The target is the MaoC-like domain-containing protein from Bacillaceae.

Target sequence: METKYVSEVYNIPQDKLNQFAEASGGTGKIHIDPEYASQTSFGGTLVHGVLLFALIEKELEFRFPDWHQKGTLKATFVKPVRAGADFVICLEQNQNIEMDVTVICEEKTVVSGKAFIAK

Starting binder, a 93-residue minibinder: MTLEARHTPDSVRLFDDDGERFVIPLDKGIAKVVWLGEPDDQARFGLLFARLAALLPDVDDDAIFATLAEARKRRASDEGAGEVEIRIPELVQ

This is the structural model for those sequences.
């Protein structure tokens, strides 16, 4: 059994953010308005936290056949992810029955969490 | 901010620091979308996207987004509905 997994590189450009925003209703200016976002301390538009959460869920569903029946993901968003920044999702199963979840962007942890599969 | 998603065969429930934010009741091939307010709409679509992408690995992400956007538009046009079923067989076919 693999104890550590690193995803393919993700990159969410502005046009995909706009597509997600329209589909989901998440149309805050920090996500969809580059002129507005460039004036903030972030310097540009940000990926929605819930989109990052959804991508983690996707990785878990791919790796664990029982995920959609028994899985629990708990994740904390610690740093923003800019549109167009590369990131990866890391899953590491420890000796306990849980997995450590991290998202790494620009060599920093931007999301930290845990995943559990009920017995 | 911390988010938690709990999966059972019948539903996905999302929690934040203040408690449960929404539930997506699920049945084979049919997702029921229950509106709980604007902030929860994007999370609901994100979780539904994740589940569809995992169940349909040969379908491009853009096609899944388009299907969900169309289902949301159909929901918006159904006055008075607090719950909308999204049938997913077109993504399987």
């Amino acid at each position: 059994m693999e104890t550590k997994y690193v995803s393919e590189v993700y990159n969410i450009p502005q046009d995909k953010l706009n597509q997600f925003a329209e589909a989901s209703g998440g149309t805050g200016k920090i996500h969809i308005d580059p002129e507005y976002a460039s004036q903030t301390s972030f310097g540009g538009t940000l990926v929605h936290g819930v989109l990052l959460f959804a991508l983690i869920e996707k990785e878990l569903e791919f790796r664990f056949p029982d995920w959609h029946q028994k899985g629990t993901l708990k994740a904390t968003f610690v740093k923003p992810v800019r549109a167009g920044a590369d990131f990866v999702i890391c899953l590491e199963q420890n000796q306990n029955i849980e997995m450590d979840v991290t998202v790494i962007c620009e060599e920093k942890t931007v999301v930290s969490g845990k995943a559990f599969i009920a017995k | 901010m911390t988010l938690e998603a709990r999966h059972t065969p019948d539903s996905v429930r999302l929690f934040d620091d203040d408690g449960e934010r929404f539930v997506i009741p699920l049945d084979k091939g049919i997702a029921k979308v229950v509106w709980l307010g604007e902030p929860d709409d994007q999370a609901r679509f994100g979780l539904l996207f994740a589940r569809l992408a995992a169940l349909l690995p040969d379908v491009d992400d853009d096609a899944i987004f388009a299907t969900l956007a169309e289902a949301r538009k159909r929901r918006a046009s159904d006055e008075g509905a607090g719950e909308v079923e999204i049938r997913i067989p077109e993504l399987v076919q």

Nothing here has been measured in a laboratory: the structures are computed, and each effect is judged by how a structure prediction model rates the interface.

### L3Q/E4D/D41G

Two of these edits fall in the binder's first strand and one at the start of its first helix. In the starting design, L3 packs against the target's F53 and F77 and forms a backbone hydrogen bond with the target's A75. E4 lies against the target's T72 and K74, while D41 only grazes the target's S24. The triple mutant is predicted to be strongly damaging and is set aside. The model finds no bound pose it trusts, so the new contacts cannot be read. One likely factor is that Q3 puts a polar side chain where an apolar one met two phenylalanines, but the three edits cannot be separated.

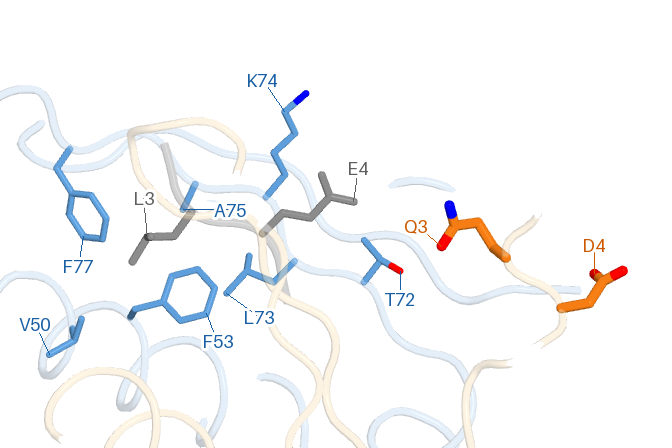
Close-up of L3Q and E4D laid onto the earlier design's pose, with the old side chains gray, the new ones orange and the target's residues, among them F53, T72, K74 and F77, blue. Each close-up shows one of several predicted models, with close polar atoms joined by dashes; the description keeps to bonds found in a majority of the models.

### M1T/L3I/A5I

All three edits lie in the first strand. M1 packs on the target's F77 and L3 on the target's F53 and F77, while A5 rests on the target's F53. Each also forms a backbone hydrogen bond with the target: M1 with F77, L3 with A75 and A5 with L73. This mutant is predicted to bind worse, and the starting design remains the best design so far. The backbone bonds all survive, but T1 and I3 no longer pack on the target's F77, and I5 packs on the target's E57 instead of F53. The binder's A43 also loses its contact with the target's V50. Reduced apolar contact with F77 probably contributes, though the edits came together.

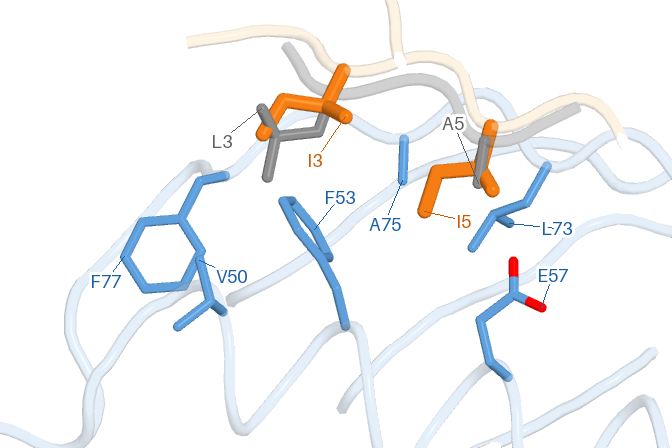
Close-up of L3I and A5I beside the target's F53, E57, L73, A75 and F77.

### L14R

L14 sits in the binder's second strand, where its side chain packs on the target's F53. Arginine is longer and positively charged. Predicted affinity decreases greatly, and the edit is not kept. No dependable pose emerges, so what R14 would touch is unknown. With only one edit made, the effect belongs to this position, and the likely reason is the placing of a charge against an aromatic, apolar neighbor.

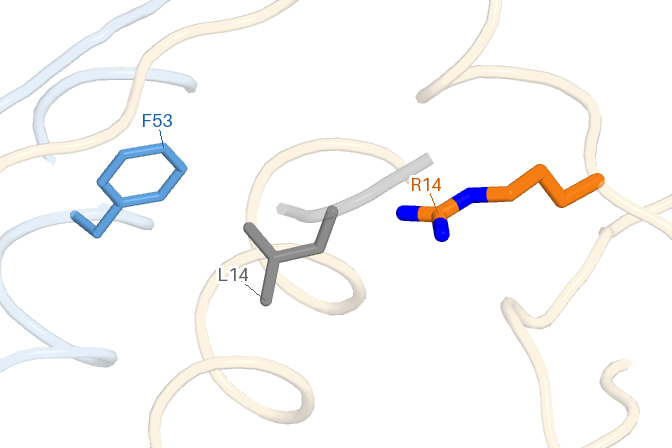
Close-up of L14R laid onto the earlier design's pose, next to the target's F53.

### M1Y

This mutant returns to the first residue, now changed alone. M1 packs on the target's F77 and forms a backbone hydrogen bond with it. Tyrosine is predicted to be damaging here, plainly though not drastically, so M1 stays. Y1 keeps both the packing and the backbone bond. The listed contacts therefore do not explain the loss; the bulk of the ring may suit the site less well than methionine's flexible chain.

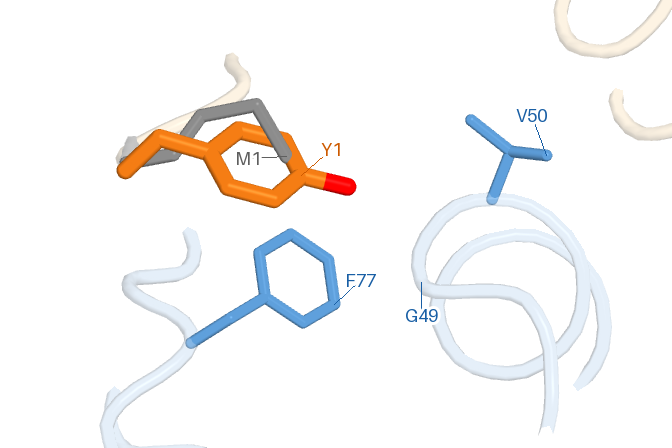
Close-up of M1Y near the target's G49, V50 and F77.

### H7F/G46R/A54D

H7, near the end of the first strand, is a busy residue. It hydrogen-bonds to the target's E57 and W67, packs on E57, W67, H68 and G71, and pairs with G71 through its backbone. In the first helix, G46 scarcely meets the target's A54, and the binder's own A54 packs on the target's E61. Predicted affinity falls steeply for the triple mutant, which is discarded. The pose is too uncertain to describe. D54 would bring a negative charge toward the target's negative E61, a plausible source of repulsion, but the share of each edit is unknown.

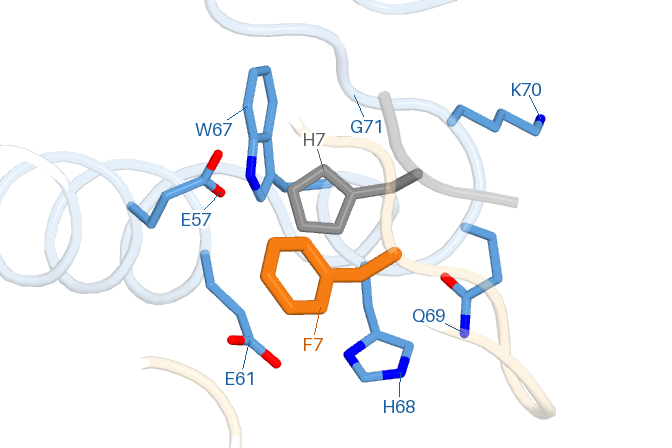
Close-up of H7F among the target's E57, W67, H68 and G71.

### L47V

L47 lies in the middle of the first helix and packs on the target's F53 and E57. Valine keeps the apolar character but is shorter. The mutant is predicted to bind worse, and leucine is retained. V47 only brushes the target's F53 and no longer packs on E57. Elsewhere, the binder's L14 comes away from the target's F53, A43 from V50, and Q42 loses its backbone hydrogen bond with S24. The smaller side chain probably leaves this contact underfilled.

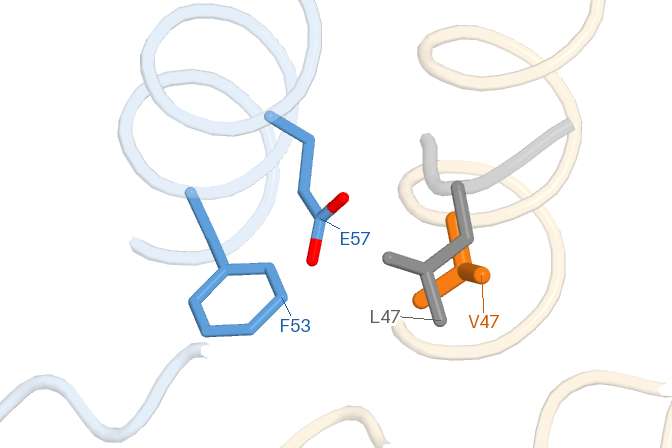
Close-up of L47V facing the target's F53 and E57.

### L3G/E4Q/R6A

Three first-strand residues change at once. L3 packs on the target's F53 and F77 and pairs with A75 through its backbone; E4 packs on the target's T72 and K74; R6 makes only marginal contact with the target's G71 and T72. The combination is predicted to be highly damaging, and none of it is carried forward. Again the model offers no pose firm enough to interpret. Glycine has no side chain with which to replace leucine's apolar contacts, which likely matters, but E4Q and R6A may contribute too.

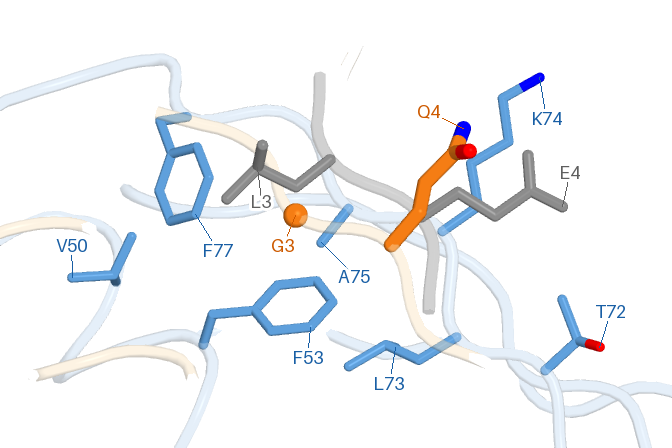
Close-up of L3G and E4Q laid onto the earlier design's pose, with the target's F53, T72, K74, A75 and F77.

### A43E/F49Y/A54V

These edits are spread along the first helix. A43 packs on the target's V50, F49 lightly touches the target's L55 and K58, and the binder's A54 packs on the target's E61. Together the edits are predicted to be tolerated, with no real change, and the starting design is kept. E43 still packs on the target's V50. Y49 packs on the target's A54 and hydrogen-bonds to K58, while V54 reaches E61 and F62. Against these gains, Q42 loses its backbone bond and packing with the target's S24, and A50 its packing with K58. Gains and losses may roughly cancel.

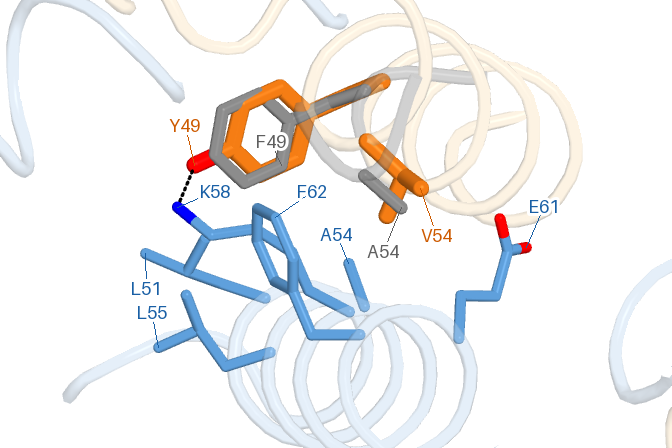
Close-up of F49Y and A54V with the target's A54, K58, E61 and F62.

### A5E/A50D/R72Y

A5, in the first strand, packs on the target's F53 and pairs with L73 through its backbone. A50, in the first helix, packs on the target's A54, E57 and K58. R72, in the second helix, hydrogen-bonds through its side chain to the backbone of the target's E22 and packs on A23 and S24. The mutant is predicted to bind far worse and is dropped. Its pose cannot be relied on. D50 would set a negative charge near the target's E57, one possible cause among three inseparable edits.

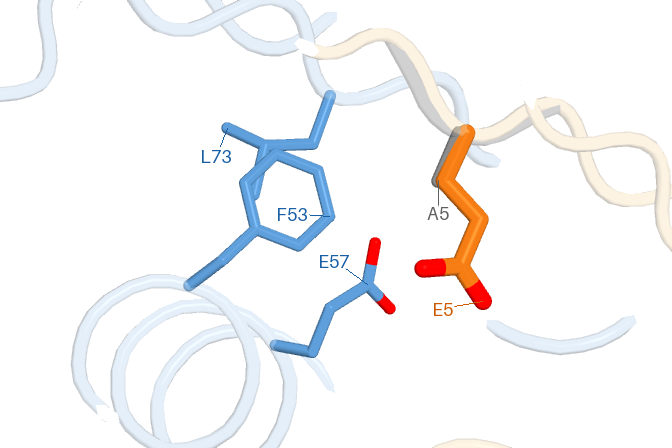
Close-up of A5E near the target's F53, E57 and L73.

### W35Q/Q42E/A54I

W35, in the fourth strand, has no steady contact with the target. Q42, at the start of the first helix, pairs with the target's S24 through its backbone and packs on S24, G26 and V50. The binder's A54 packs on the target's E61. This combination is predicted to be advantageous and becomes the best design so far. Q35 still makes no steady contact. E42 keeps the backbone bond and packs on the target's G26, H48 and V50, while I54 now reaches E57, K58, E61 and H68. Isoleucine's larger apolar surface is a reasonable explanation, but the credit is shared among the edits.

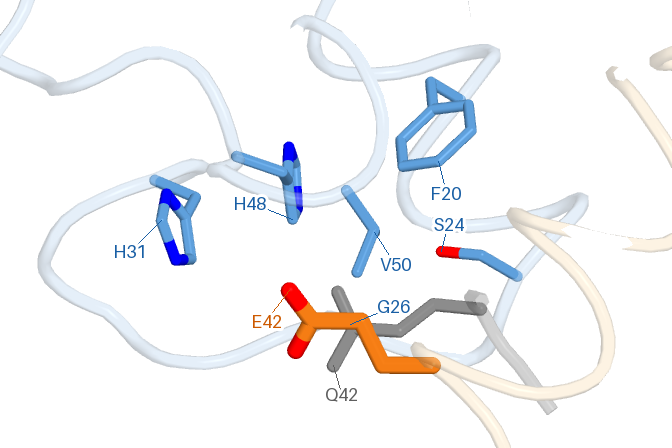
Close-up of Q42E around the target's S24, G26, H48 and V50.

### A43E/L47F/P89D

In the updated design, A43 scarcely meets the target's V50, L47 packs on the target's F53, and P89, in the third helix, has no steady contact. Predicted affinity increases, and all three edits are carried forward. E43 still only skims the target's V50 and D89 remains out of contact, whereas F47 packs on both V50 and F53. The binder's L3 also gains V50, and F49 gains F20. Some contacts disappear, including that of H7 with the target's E57. The larger aromatic ring at 47 probably helps, although no mutant tests it alone.

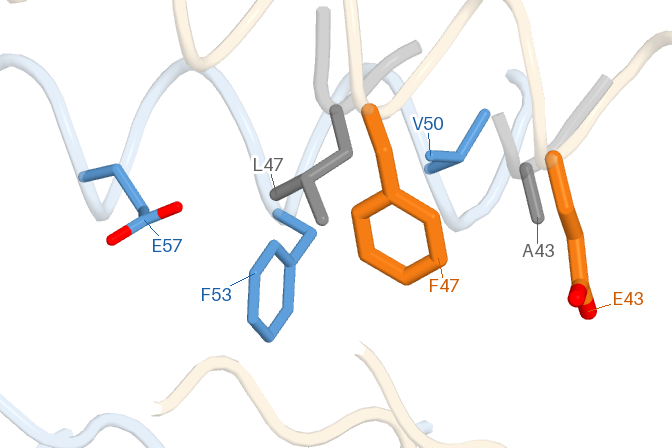
Close-up of A43E and L47F with the target's V50, F53 and E57.

### E42V/E43Q/I54A

All three edits alter first-helix residues introduced earlier. E42 pairs with the target's S24 through its backbone and packs on G26 and H48; E43 barely reaches the target's V50; I54 packs on the target's E57, K58, E61 and H68. The mutant is predicted to be severely damaging, so the best design so far stands. V42 keeps the backbone bond and G26 but not H48, and Q43 is as marginal as before. A54 retains only the target's E61. Lost side-chain size at 54 is a likely contributor, not a proven sole cause.

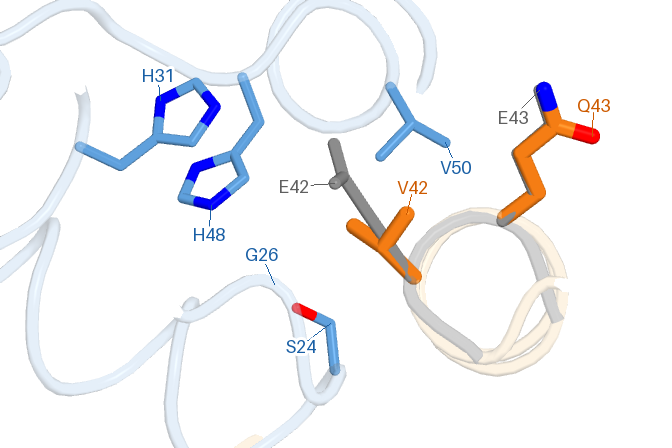
Close-up of E42V and E43Q near the target's S24, G26, H48 and V50.

### F49W

F49, in the first helix, packs on the target's F20 and A54. Tryptophan is also aromatic, but larger. Made alone, this edit is predicted to be strongly damaging, and phenylalanine is retained. W49 keeps both contacts and adds the target's L51. Nearby, the binder's L3 loses V50, and H7 exchanges Q69 for E57. These changes do not account for so large a drop; the extra bulk may simply fit poorly.

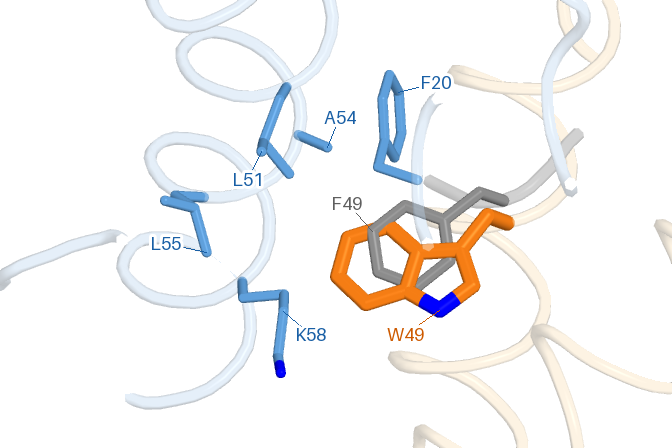
Close-up of F49W with the target's F20, L51 and A54.

### R6K

R6, in the first strand, packs on the target's T72. Lysine preserves the positive charge and a long side chain. The edit is predicted to be tolerated, with predicted affinity essentially unchanged, and arginine stays in place. K6 packs on the same threonine. The similarity of the two side chains is the likely reason.

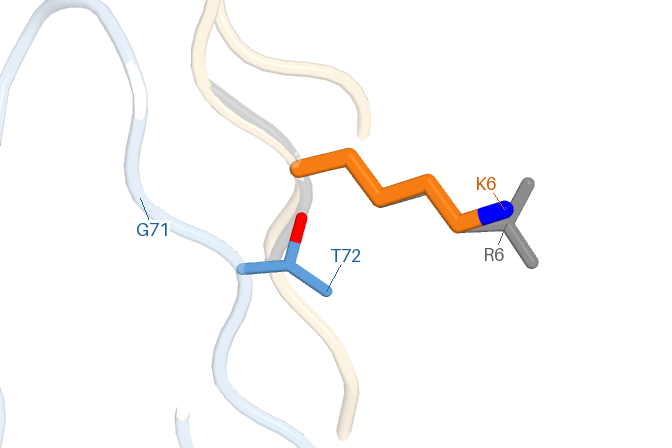
Close-up of R6K beside the target's G71 and T72.

### R6F/D41A/A69E

R6 packs on the target's T72, D41 hardly contacts the target's S24, and A69, in the second helix, packs on the target's E22. The three edits together are predicted to bind far worse and go no further. F6 still packs on T72, and A41 remains marginal. E69 packs on the target's E22 and A23, with its negative charge close to that of E22. Repulsion there is a plausible cause, but the mutant also loses the contacts of F47 with V50 and of F49 with F20, and the edits are not isolated.

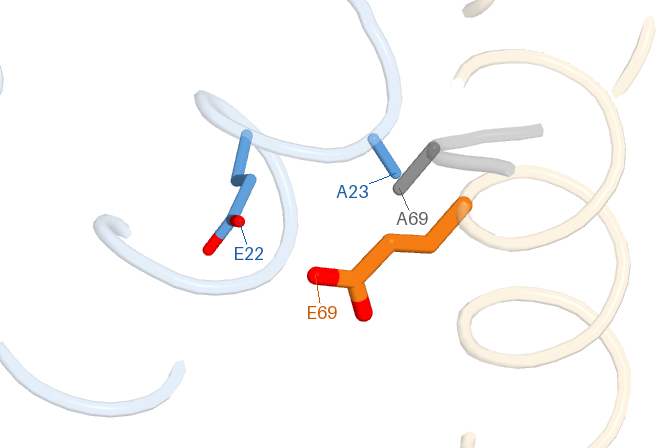
Close-up of A69E near the target's E22 and A23.

### M1L/T8Q/R72I

M1 packs on the target's F77 and shares a backbone hydrogen bond with it. T8, at the end of the first strand, is only in glancing contact with the target's H68 and Q69. R72 hydrogen-bonds through its side chain to the backbone of the target's E22 and packs on S24 and G25. Predicted affinity decreases sharply, and the mutant is rejected. L1 keeps both methionine contacts and Q8 is still marginal, but I72 has no steady contact with the target. Isoleucine's side chain cannot hydrogen-bond, which probably contributes, though the edits were made together.

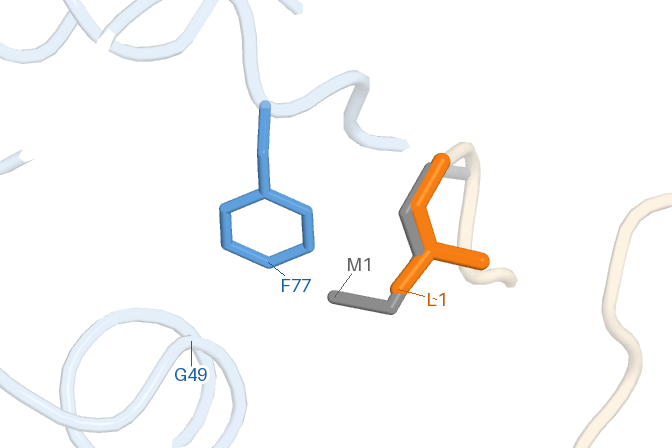
Close-up of M1L with the target's G49 and F77.

### E42F

Position 42 now changes alone. E42 pairs with the target's S24 through its backbone and packs on G26 and H48. Phenylalanine is predicted to be damaging to a plain degree, and glutamate remains. F42 keeps all of those contacts and adds the target's V50, so the contact list does not explain the result. The loss of a polar, charged side chain may matter more than the added apolar contact.

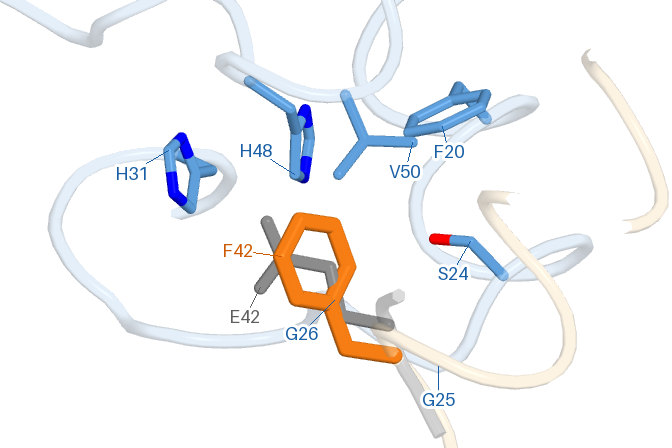
Close-up of E42F among the target's S24, G26, H48 and V50.

### V92R

V92 lies in the third helix, near the end of the chain, and has no steady contact with the target. Arginine replaces a small apolar side chain with a long, positively charged one. The edit is predicted to be advantageous and is carried forward. R92 does not contact the target steadily either, so the interface offers no explanation for the gain.

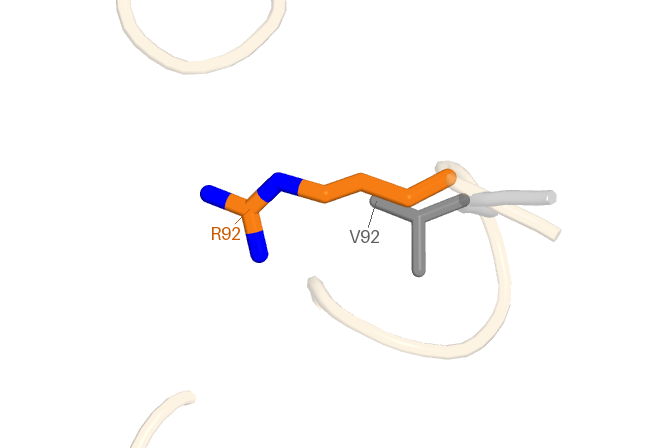
Close-up of V92R, with no target residue close enough to be drawn.

### The resulting design

The V92R mutant is the best design overall and is predicted to bind far better than the starting design. It combines W35Q, Q42E, A43E, L47F, A54I, P89D and V92R.

Final binder sequence: MTLEARHTPDSVRLFDDDGERFVIPLDKGIAKVVQLGEPDDEERFGFLFARLAILLPDVDDDAIFATLAEARKRRASDEGAGEVEIRIDELRQ

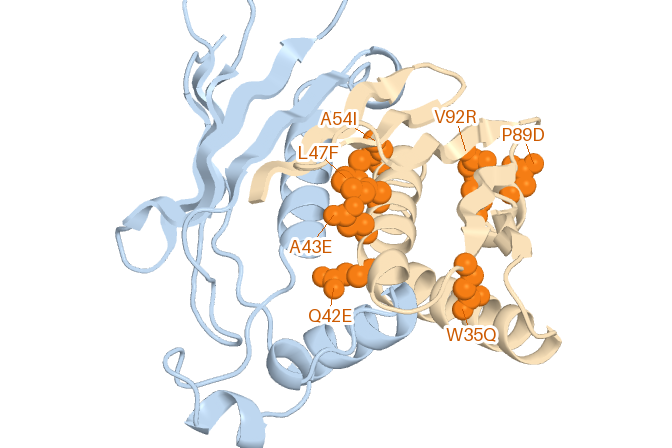
The whole final complex, with the target pale blue, the binder pale orange and the side chains that differ from the start shown as orange spheres.

### What this target wants from a binder

The predictions favor a first strand that pairs through its backbone with the target's G71, L73, A75 and F77, as H7, A5, L3 and M1 do. Pairing alone is not enough: M1T/L3I/A5I keeps the bonds of all three edited residues and is still predicted to bind worse. M1 is best left as methionine, since tyrosine alone is damaging and mutants carrying threonine or leucine also fare worse. Leucine at position 3 suits the apolar surface around the target's F53 and F77, and no mutant that replaces it does well, although each carries other edits. Position 6 accepts either long, positive side chain.

Along the first helix, a large apolar residue is favored at 47, where valine is damaging and phenylalanine belongs to an improved combination. Position 49 favors phenylalanine; tyrosine is tolerated in company, but tryptophan is strongly damaging. At 54, isoleucine is the most promising choice, valine appears in a tolerated mutant, and aspartate in a strongly damaging one. Glutamate at 42 is preferred to phenylalanine. In the second helix, keeping R72 seems prudent, because both mutants that lose it fare far worse, though never through that edit alone.

The clearest thing to avoid is a charge against the target's F53, as L14R shows. Negative side chains near the target's E22, E57 and E61 are also suspect, but those edits were always accompanied by others. Finally, V92R is a reminder that a predicted gain can come from outside the interface, where contacts give no reason for it.